# Changes to a minibinder against archease

The target was archease from a candidate division NC10 bacterium, possibly a single domain of it.

Target sequence: MTVEISATGDTLPEAFVRIALALFATAVDPDTVEDADVREVRAHGSGAPALLRAWLQECLYVHEVEGFTCRGIEMVVFDAAPGAGGEKMRLHAILAGEEIDPARHRVRPIRNVLTADLVHDPAGPGPVSVRATLDV

Starting binder: MDVERLYEFFKRYVKKFSGEDAKELIEEVEQLFRKMEKVEKLIEETDDEEEREFLMDIIERLIRELIRRFRKFFKEKRKKKKR

The predicted pose of the binder on its target:
Amino acid sequence: MTVEISATGDTLPEAFVRIALALFATAVDPDTVEDADVREVRAHGSGAPALLRAWLQECLYVHEVEGFTCRGIEMVVFDAAPGAGGEKMRLHAILAGEEIDPARHRVRPIRNVLTADLVHDPAGPGPVSVRATLDV
Amino acid sequence: MDVERLYEFFKRYVKKFSGEDAKELIEEVEQLFRKMEKVEKLIEETDDEEEREFLMDIIERLIRELIRRFRKFFKEKRKKKKR
Repeated sequence: MTVEISATGDTLPEAFVRIALALFATAVDPDTVEDADVREVRAHGSGAPALLRAWLQECLYVHEVEGFTCRGIEMVVFDAAPGAGGEKMRLHAILAGEEIDPARHRVRPIRNVLTADLVHDPAGPGPVSVRATLDV
Repeated sequence: MDVERLYEFFKRYVKKFSGEDAKELIEEVEQLFRKMEKVEKLIEETDDEEEREFLMDIIERLIRELIRRFRKFFKEKRKKKKR
């Protein structure tokens, strides 16, 4: 079964934060998540669509393998400049939440991130929209 | 890069705890934030791509050290709760 998630932000990093929070919200109700722990995510990609896919795959890894559920994200590094050590993009984010507790959290599994794409021109001014499909 | 947002995030996060342990954590990490602010300024001022990459690596190491200290602190709090 597939589920589509999307988000809009004033900037590309904001859109990345919002769609990752949407990913975590499909698995666990964010109202049940306490800010009791943190994790970090780093990702790289050749261009924004590749970076988005890597970002969501890393978030899914933290959720599925480390047993972590997230309510807040701070994007600390988002380096999209073409000349910064080549033409690759990178990010470094802090995820705030807690370890999944079966007594307090009802978990709806996410099996994979199937697609991840930008909906609007990322180079243009104004809002940025991103979209992904999940195998649940 | 937004070091000030990261600092505000951690301040908000730590406000949920009180006591000497939380004050110590705040003091330890404030030095890291001051160093991160200085490095961020150097990143903004440089036009040398090799220097920029070096400074970005320093920032990432500082972020990792910050996270290590926070995770250690919360790990200890969870152990006390379980007892």

Nothing was measured in a laboratory, and every structure and effect described here was a computed prediction.

## Charged and aromatic contacts on helices 1 and 3

The first mutant was Lys16Met + Glu53Leu + Glu60Asp. On binder helix 1, Lys16 had grazed target Asp35. On helix 3, Glu53 and Glu60 had formed salt bridges to target Arg90, with Glu60 also reaching target Arg42. Predicted affinity was lower than that of the parent sequence, which was kept. No reliable pose emerged. Removing or shortening acids that faced arginines may have been costly.

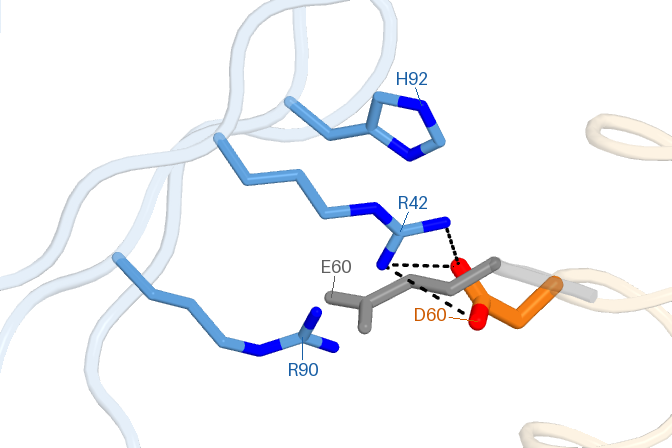
Glu60Asp near target Arg42, Arg90 and His92, with the old side chain gray, the new one orange and target residues blue. Here and below, any dashes link polar atoms that lie close in one sampled model; the discussion ignores those that don't recur across predictions.

Arg52Lys changed a helix 3 residue that had formed a salt bridge with target Asp79. Relative to the parent sequence, modelled binding deteriorated. The mutant could not be placed with confidence. Lysine retained the charge, so side-chain reach or hydrogen-bond geometry probably mattered.

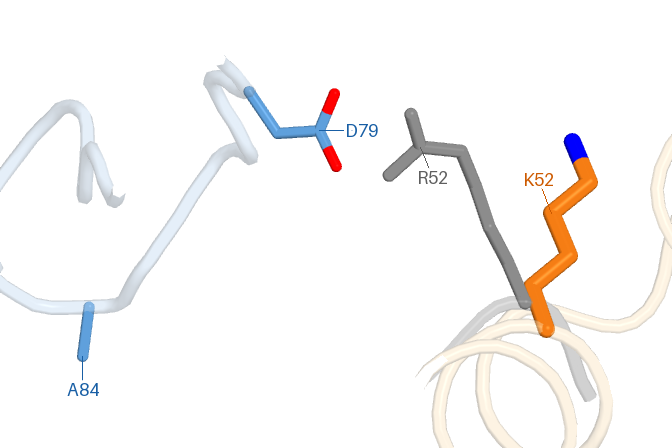
Arg52Lys near target Asp79 and Ala84.

Arg5His + Tyr13Val + Arg64Asn spanned both helices. Arg5 had paired with target Glu74, and Arg64 had sat near target Arg42. Tyr13 had rested on target Asp35, Val38 and Ala96 and hydrogen-bonded to the target backbone at Asp37. The binder ended up binding worse in the prediction, without a dependable pose. Losing the broad tyrosine ring was one possible cause.

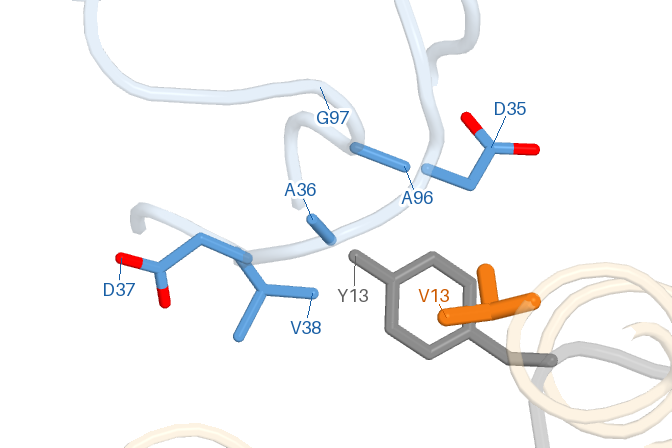
Tyr13Val near target Asp35, Asp37, Val38 and Ala96.

Phe9Lys + Tyr13Asn + Ile67Phe replaced the same tyrosine, along with Phe9, which had lain against target Glu74, and Ile67, against target Val38 and Ile94. The combination was predicted to reduce affinity. Its contacts were uncertain, but helix 1 may have missed its aromatic packing.

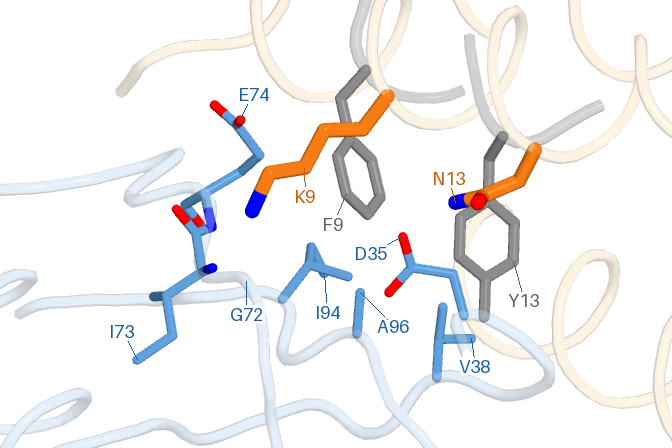
Tyr13Asn + Phe9Lys, laid onto the parent's pose, near target Val38, Glu74 and Ala96.

In Glu49Arg + Glu60Gln + Ile63Trp, all on helix 3, Glu49 had lacked a steady partner, Glu60 had bridged target Arg42 and Arg90, and Ile63 had nestled against target Val76 and His92. The computed effect was unfavorable for binding, and no clear pose formed. Lost charge at position 60 or added bulk at 63 could have been responsible.

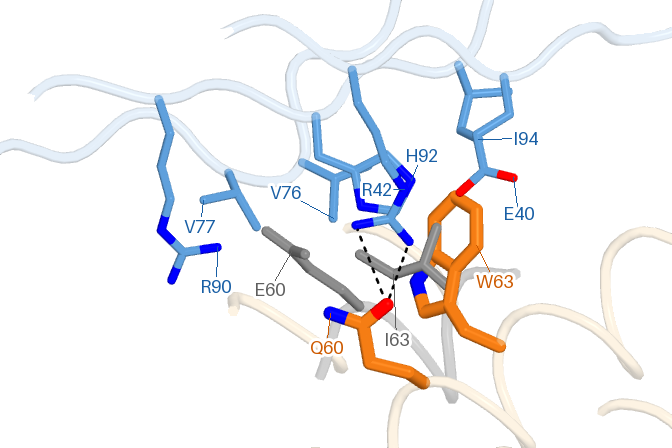
Ile63Trp + Glu60Gln near target Arg42, Val76, Arg90 and His92.

## Helix 3 across the target's strands

Arg64Ser, again made in the starting binder, replaced the positive charge beside target Arg42. Predicted affinity was far higher, and this mutant became the parent sequence. Ser64 hydrogen-bonded to target Glu40, and binder Glu60 gained a hydrogen bond to target His92. The small polar side chain probably relieved repulsion between the arginines and let the helix settle.

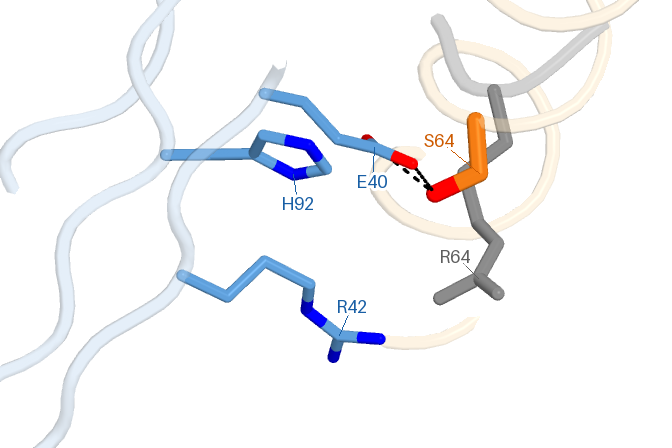
Arg64Ser near target Glu40, Arg42 and His92.

Lys16Asn + Ile63Tyr changed Lys16, by now salt-bridged to target Asp35, and the isoleucine against target Val76 and His92. Modelled binding deteriorated sharply relative to the parent sequence, leaving no trustworthy pose. The ring may have been too large, although the lost salt bridge could also have contributed.

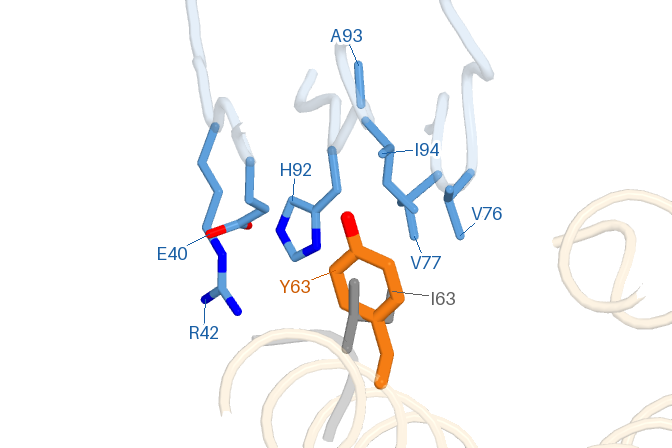
Ile63Tyr near target Val76, His92 and Ile94.

In Leu6Ile + Glu60Leu, Leu6 had touched target Val76 from helix 1, and Glu60 had engaged target Arg42, Arg90 and His92. The binder was predicted to end up binding far worse. Ile6 still met target Val76, while Leu60 lay against target Val77 and His92 without polar bonds. Binder Arg52 and Met56 also lost hold of target Asp79. A hydrocarbon probably could not replace an acid in this basic patch.

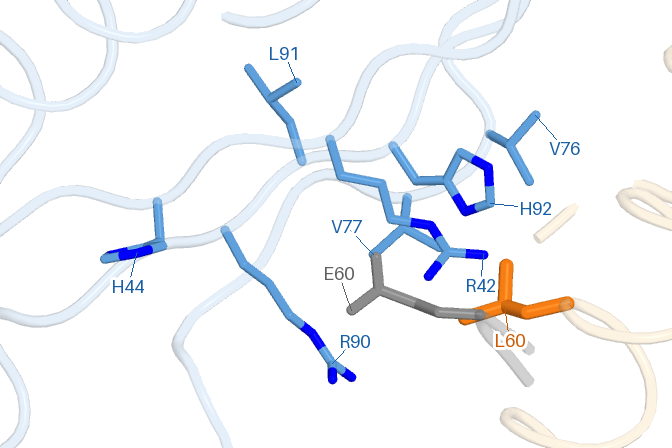
Glu60Leu near target Arg42, Val77, Arg90 and His92.

Lys16Asn + Met56Leu + Asp57Lys altered the lysine paired with target Asp35, the methionine lying on target Asp79 and Arg90, and an aspartate that had brushed that arginine. The set was strongly affinity-reducing in the prediction. Asn16 and Lys57 had no stable partners, Leu56 scarcely reached the target, and Glu60 lost its hydrogen bond to target His92. Looser packing and a positive charge near target Arg90 were both plausible causes.

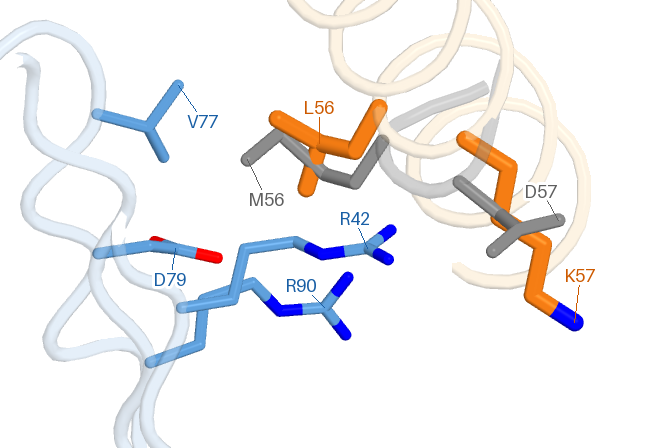
Met56Leu + Asp57Lys near target Val77, Asp79 and Arg90.

In Phe17Thr + Glu49Val + Ile67Asp, Phe17 had contacted target Asp35, Glu49 had skimmed target Pro82, and Ile67 had leaned on target Glu40 and Ile94. The computed effect was highly unfavorable for binding. No reliable pose was found, though an acid facing a glutamate and a hydrophobic residue seemed a likely liability.

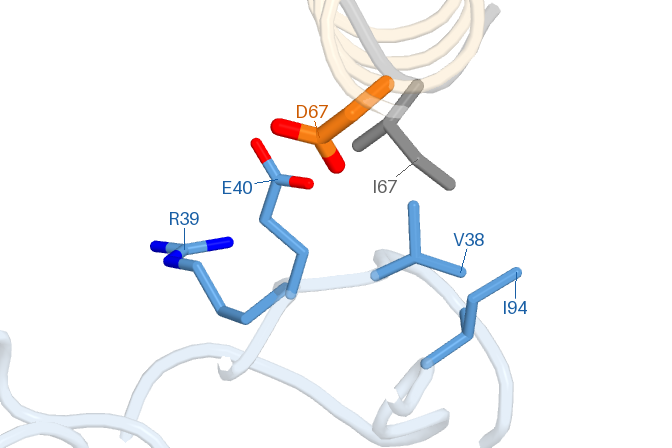
Ile67Asp, laid onto the parent's pose, near target Val38, Glu40 and Ile94.

Ile63Val + Phe70Asn + Arg71His changed the isoleucine on target Val76 and His92, plus neighbors that had covered target Val38. Arg71 had also bonded to that valine's backbone, paired with target Asp37 and touched target Arg39. Predicted affinity was much lower than the parent's, and the placement was uncertain. Reduced hydrophobic coverage of the strands may have contributed.

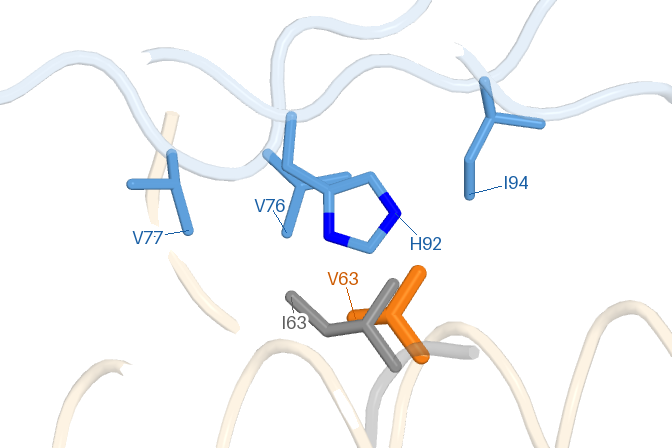
Ile63Val near target Val76, His92 and Ile94.

## Around the target's loops

Met1Phe + Arg52His changed the binder's first residue, which had touched target Val76, and the arginine paired with target Asp79. Modelled binding improved, and both changes joined Arg64Ser in the parent sequence. Phe1 covered target Val76 and Val77. His52 hydrogen-bonded to target Asp79 and fitted against target Ala81 and Pro82, while binder Glu49 gained a salt bridge to target Lys88. Broader packing by either ring could have explained the gain.

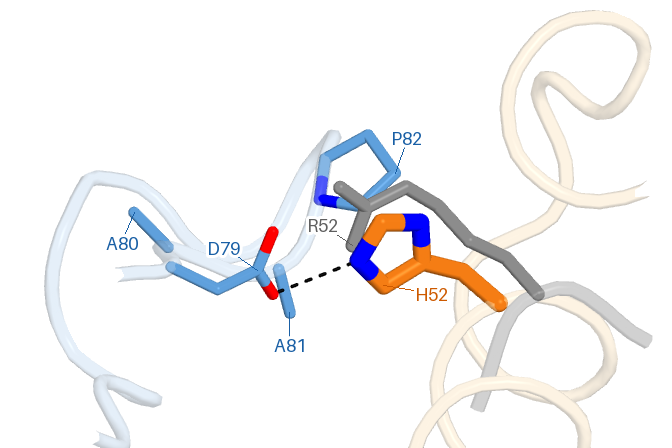
Arg52His near target Asp79, Ala81 and Pro82.

Arg5Gly removed the helix 1 side chain salt-bridged to target Glu74. The binder was predicted to bind about as well as before, and the change was not kept. Gly5 made no lasting contact, while binder Tyr13 and Phe17 gained some. The salt bridge was apparently dispensable, or its loss was offset.

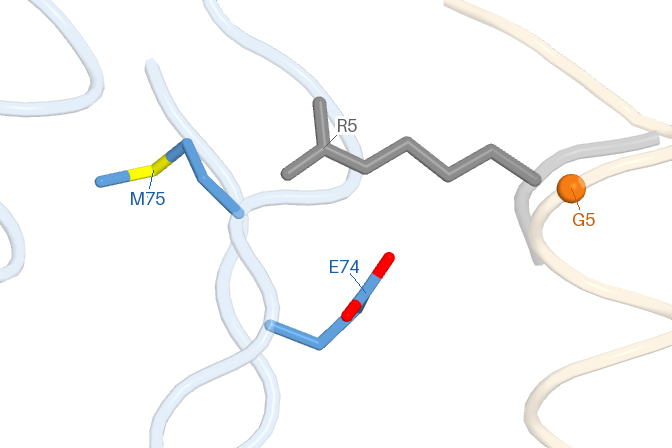
Arg5Gly near target Glu74 and Met75.

Arg5Asn + Arg12Tyr + Phe74Leu replaced the same arginine, another with no steady partner, and a helix 3 ring that had rested on target Ala36, Asp37 and Val38. The combination was predicted to enhance affinity, and all three changes were carried forward. Asn5 and Tyr12 made no consistent contact, and Leu74 touched only target Asp37. Binder Lys16 and Phe17 gained packing on target Asp35, but Glu60 lost its bridge to target Arg42. These contacts did not clearly explain the gain.

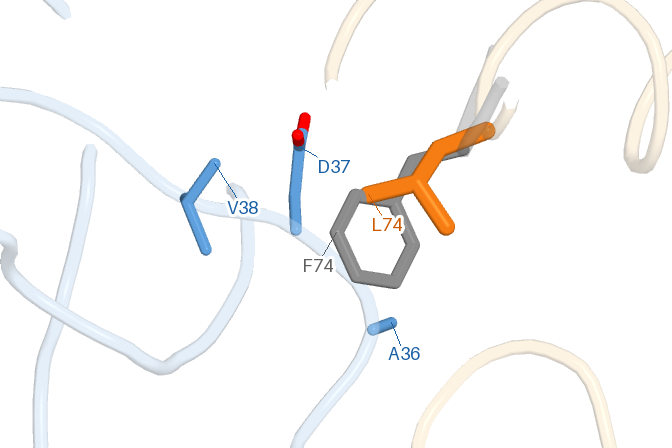
Phe74Leu near target Ala36, Asp37 and Val38.

## The target surface from Val76 to Pro82

His52Val replaced the ring that had bonded to target Asp79 and lain against target Ala81 and Pro82. The computed effect was very unfavorable for binding. Val52 retained only the proline contact, and binder Glu49 lost target Lys88. Together with the earlier lysine mutant, this suggested that position 52 needed a suitably shaped hydrogen-bond donor.

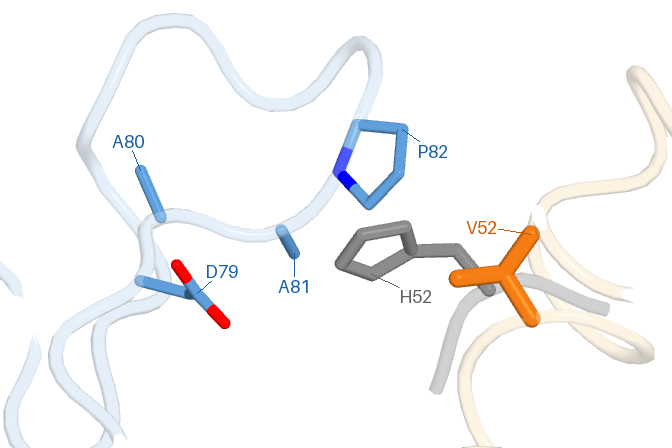
His52Val near target Asp79, Ala81 and Pro82.

Met56Trp changed the helix 3 methionine stretched across target Val77, Asp79 and Arg90. Predicted affinity was far lower than that of the parent sequence. Trp56 kept those partners and hydrogen-bonded to target Asp79, but binder His52 lost its own bond and packing there. The bulky ring probably displaced its neighbor, so a new hydrogen bond brought no net benefit.

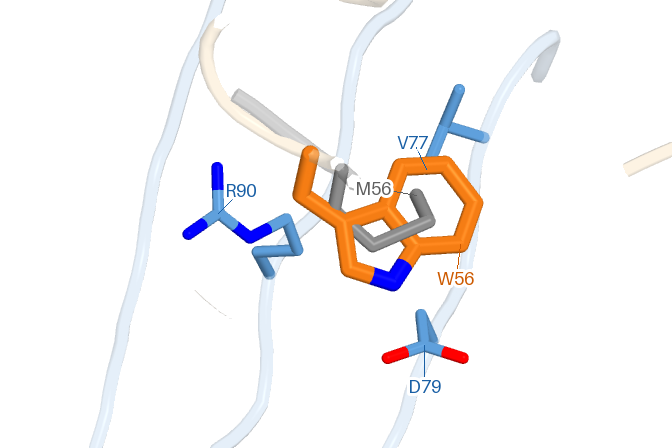
Met56Trp near target Val77, Asp79 and Arg90.

In Ile59Phe + Ile63Thr, Ile59 had only just reached target Val77, and Ile63 had sat on target Val76 and His92. Relative to the parent sequence, modelled binding deteriorated. Phe59 met target Val77 more fully and Thr63 kept its partners, but Glu60 lost its hydrogen bond to target His92. A smaller, polar residue at 63 may have suited this spot less well.

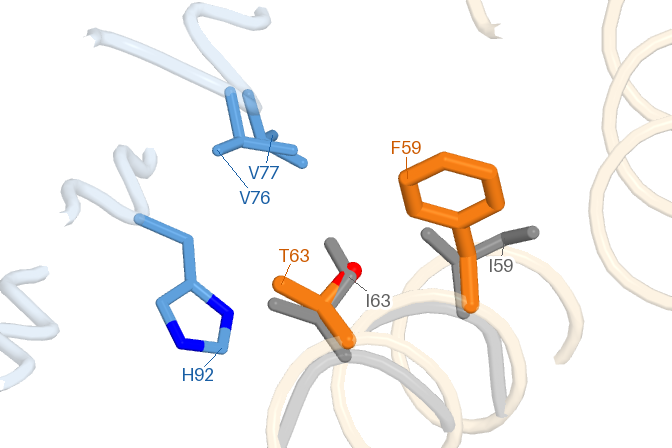
Ile63Thr + Ile59Phe near target Val76, Val77 and His92.

## The whole interface

The best design carried Met1Phe + Arg5Asn + Arg12Tyr + Arg52His + Arg64Ser + Phe74Leu. It was predicted to bind far better than the starting binder, with a confidently modelled interface.

Final binder: FDVENLYEFFKYYVKKFSGEDAKELIEEVEQLFRKMEKVEKLIEETDDEEEHEFLMDIIERLISELIRRFRKFLKEKRKKKKR

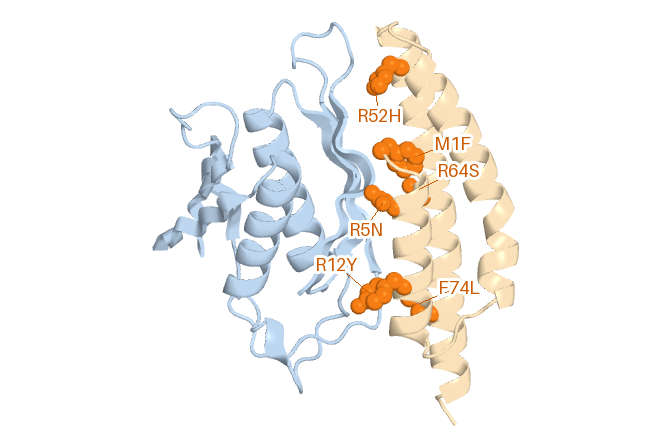
The final complex, with the target pale blue, the binder pale orange and side chains that differ from the start as orange spheres.

The predictions favored a binder whose helix 3 matched the charge and shape of the target's strands. Single changes gave the firmest evidence: a small polar serine at 64 facing target Glu40, a flexible methionine at 56, and a well-placed donor such as histidine at 52 facing target Asp79.

Combined changes suggested, less directly, keeping glutamate at 60 and acids at 53 and 57 toward target Arg90, and isoleucines at 63 and 67 over target Val76, His92 and Ile94. They also supported aromatic rings at binder positions 9, 13, 17 and 70, and Lys16 beside target Asp35. Binder position 5 tolerated losing its side chain.

The predictions argued against positive charge near target Arg42 or Arg90, lysine or valine at binder position 52, bulky rings at 56 or 63, and smaller or polar replacements for the central isoleucines.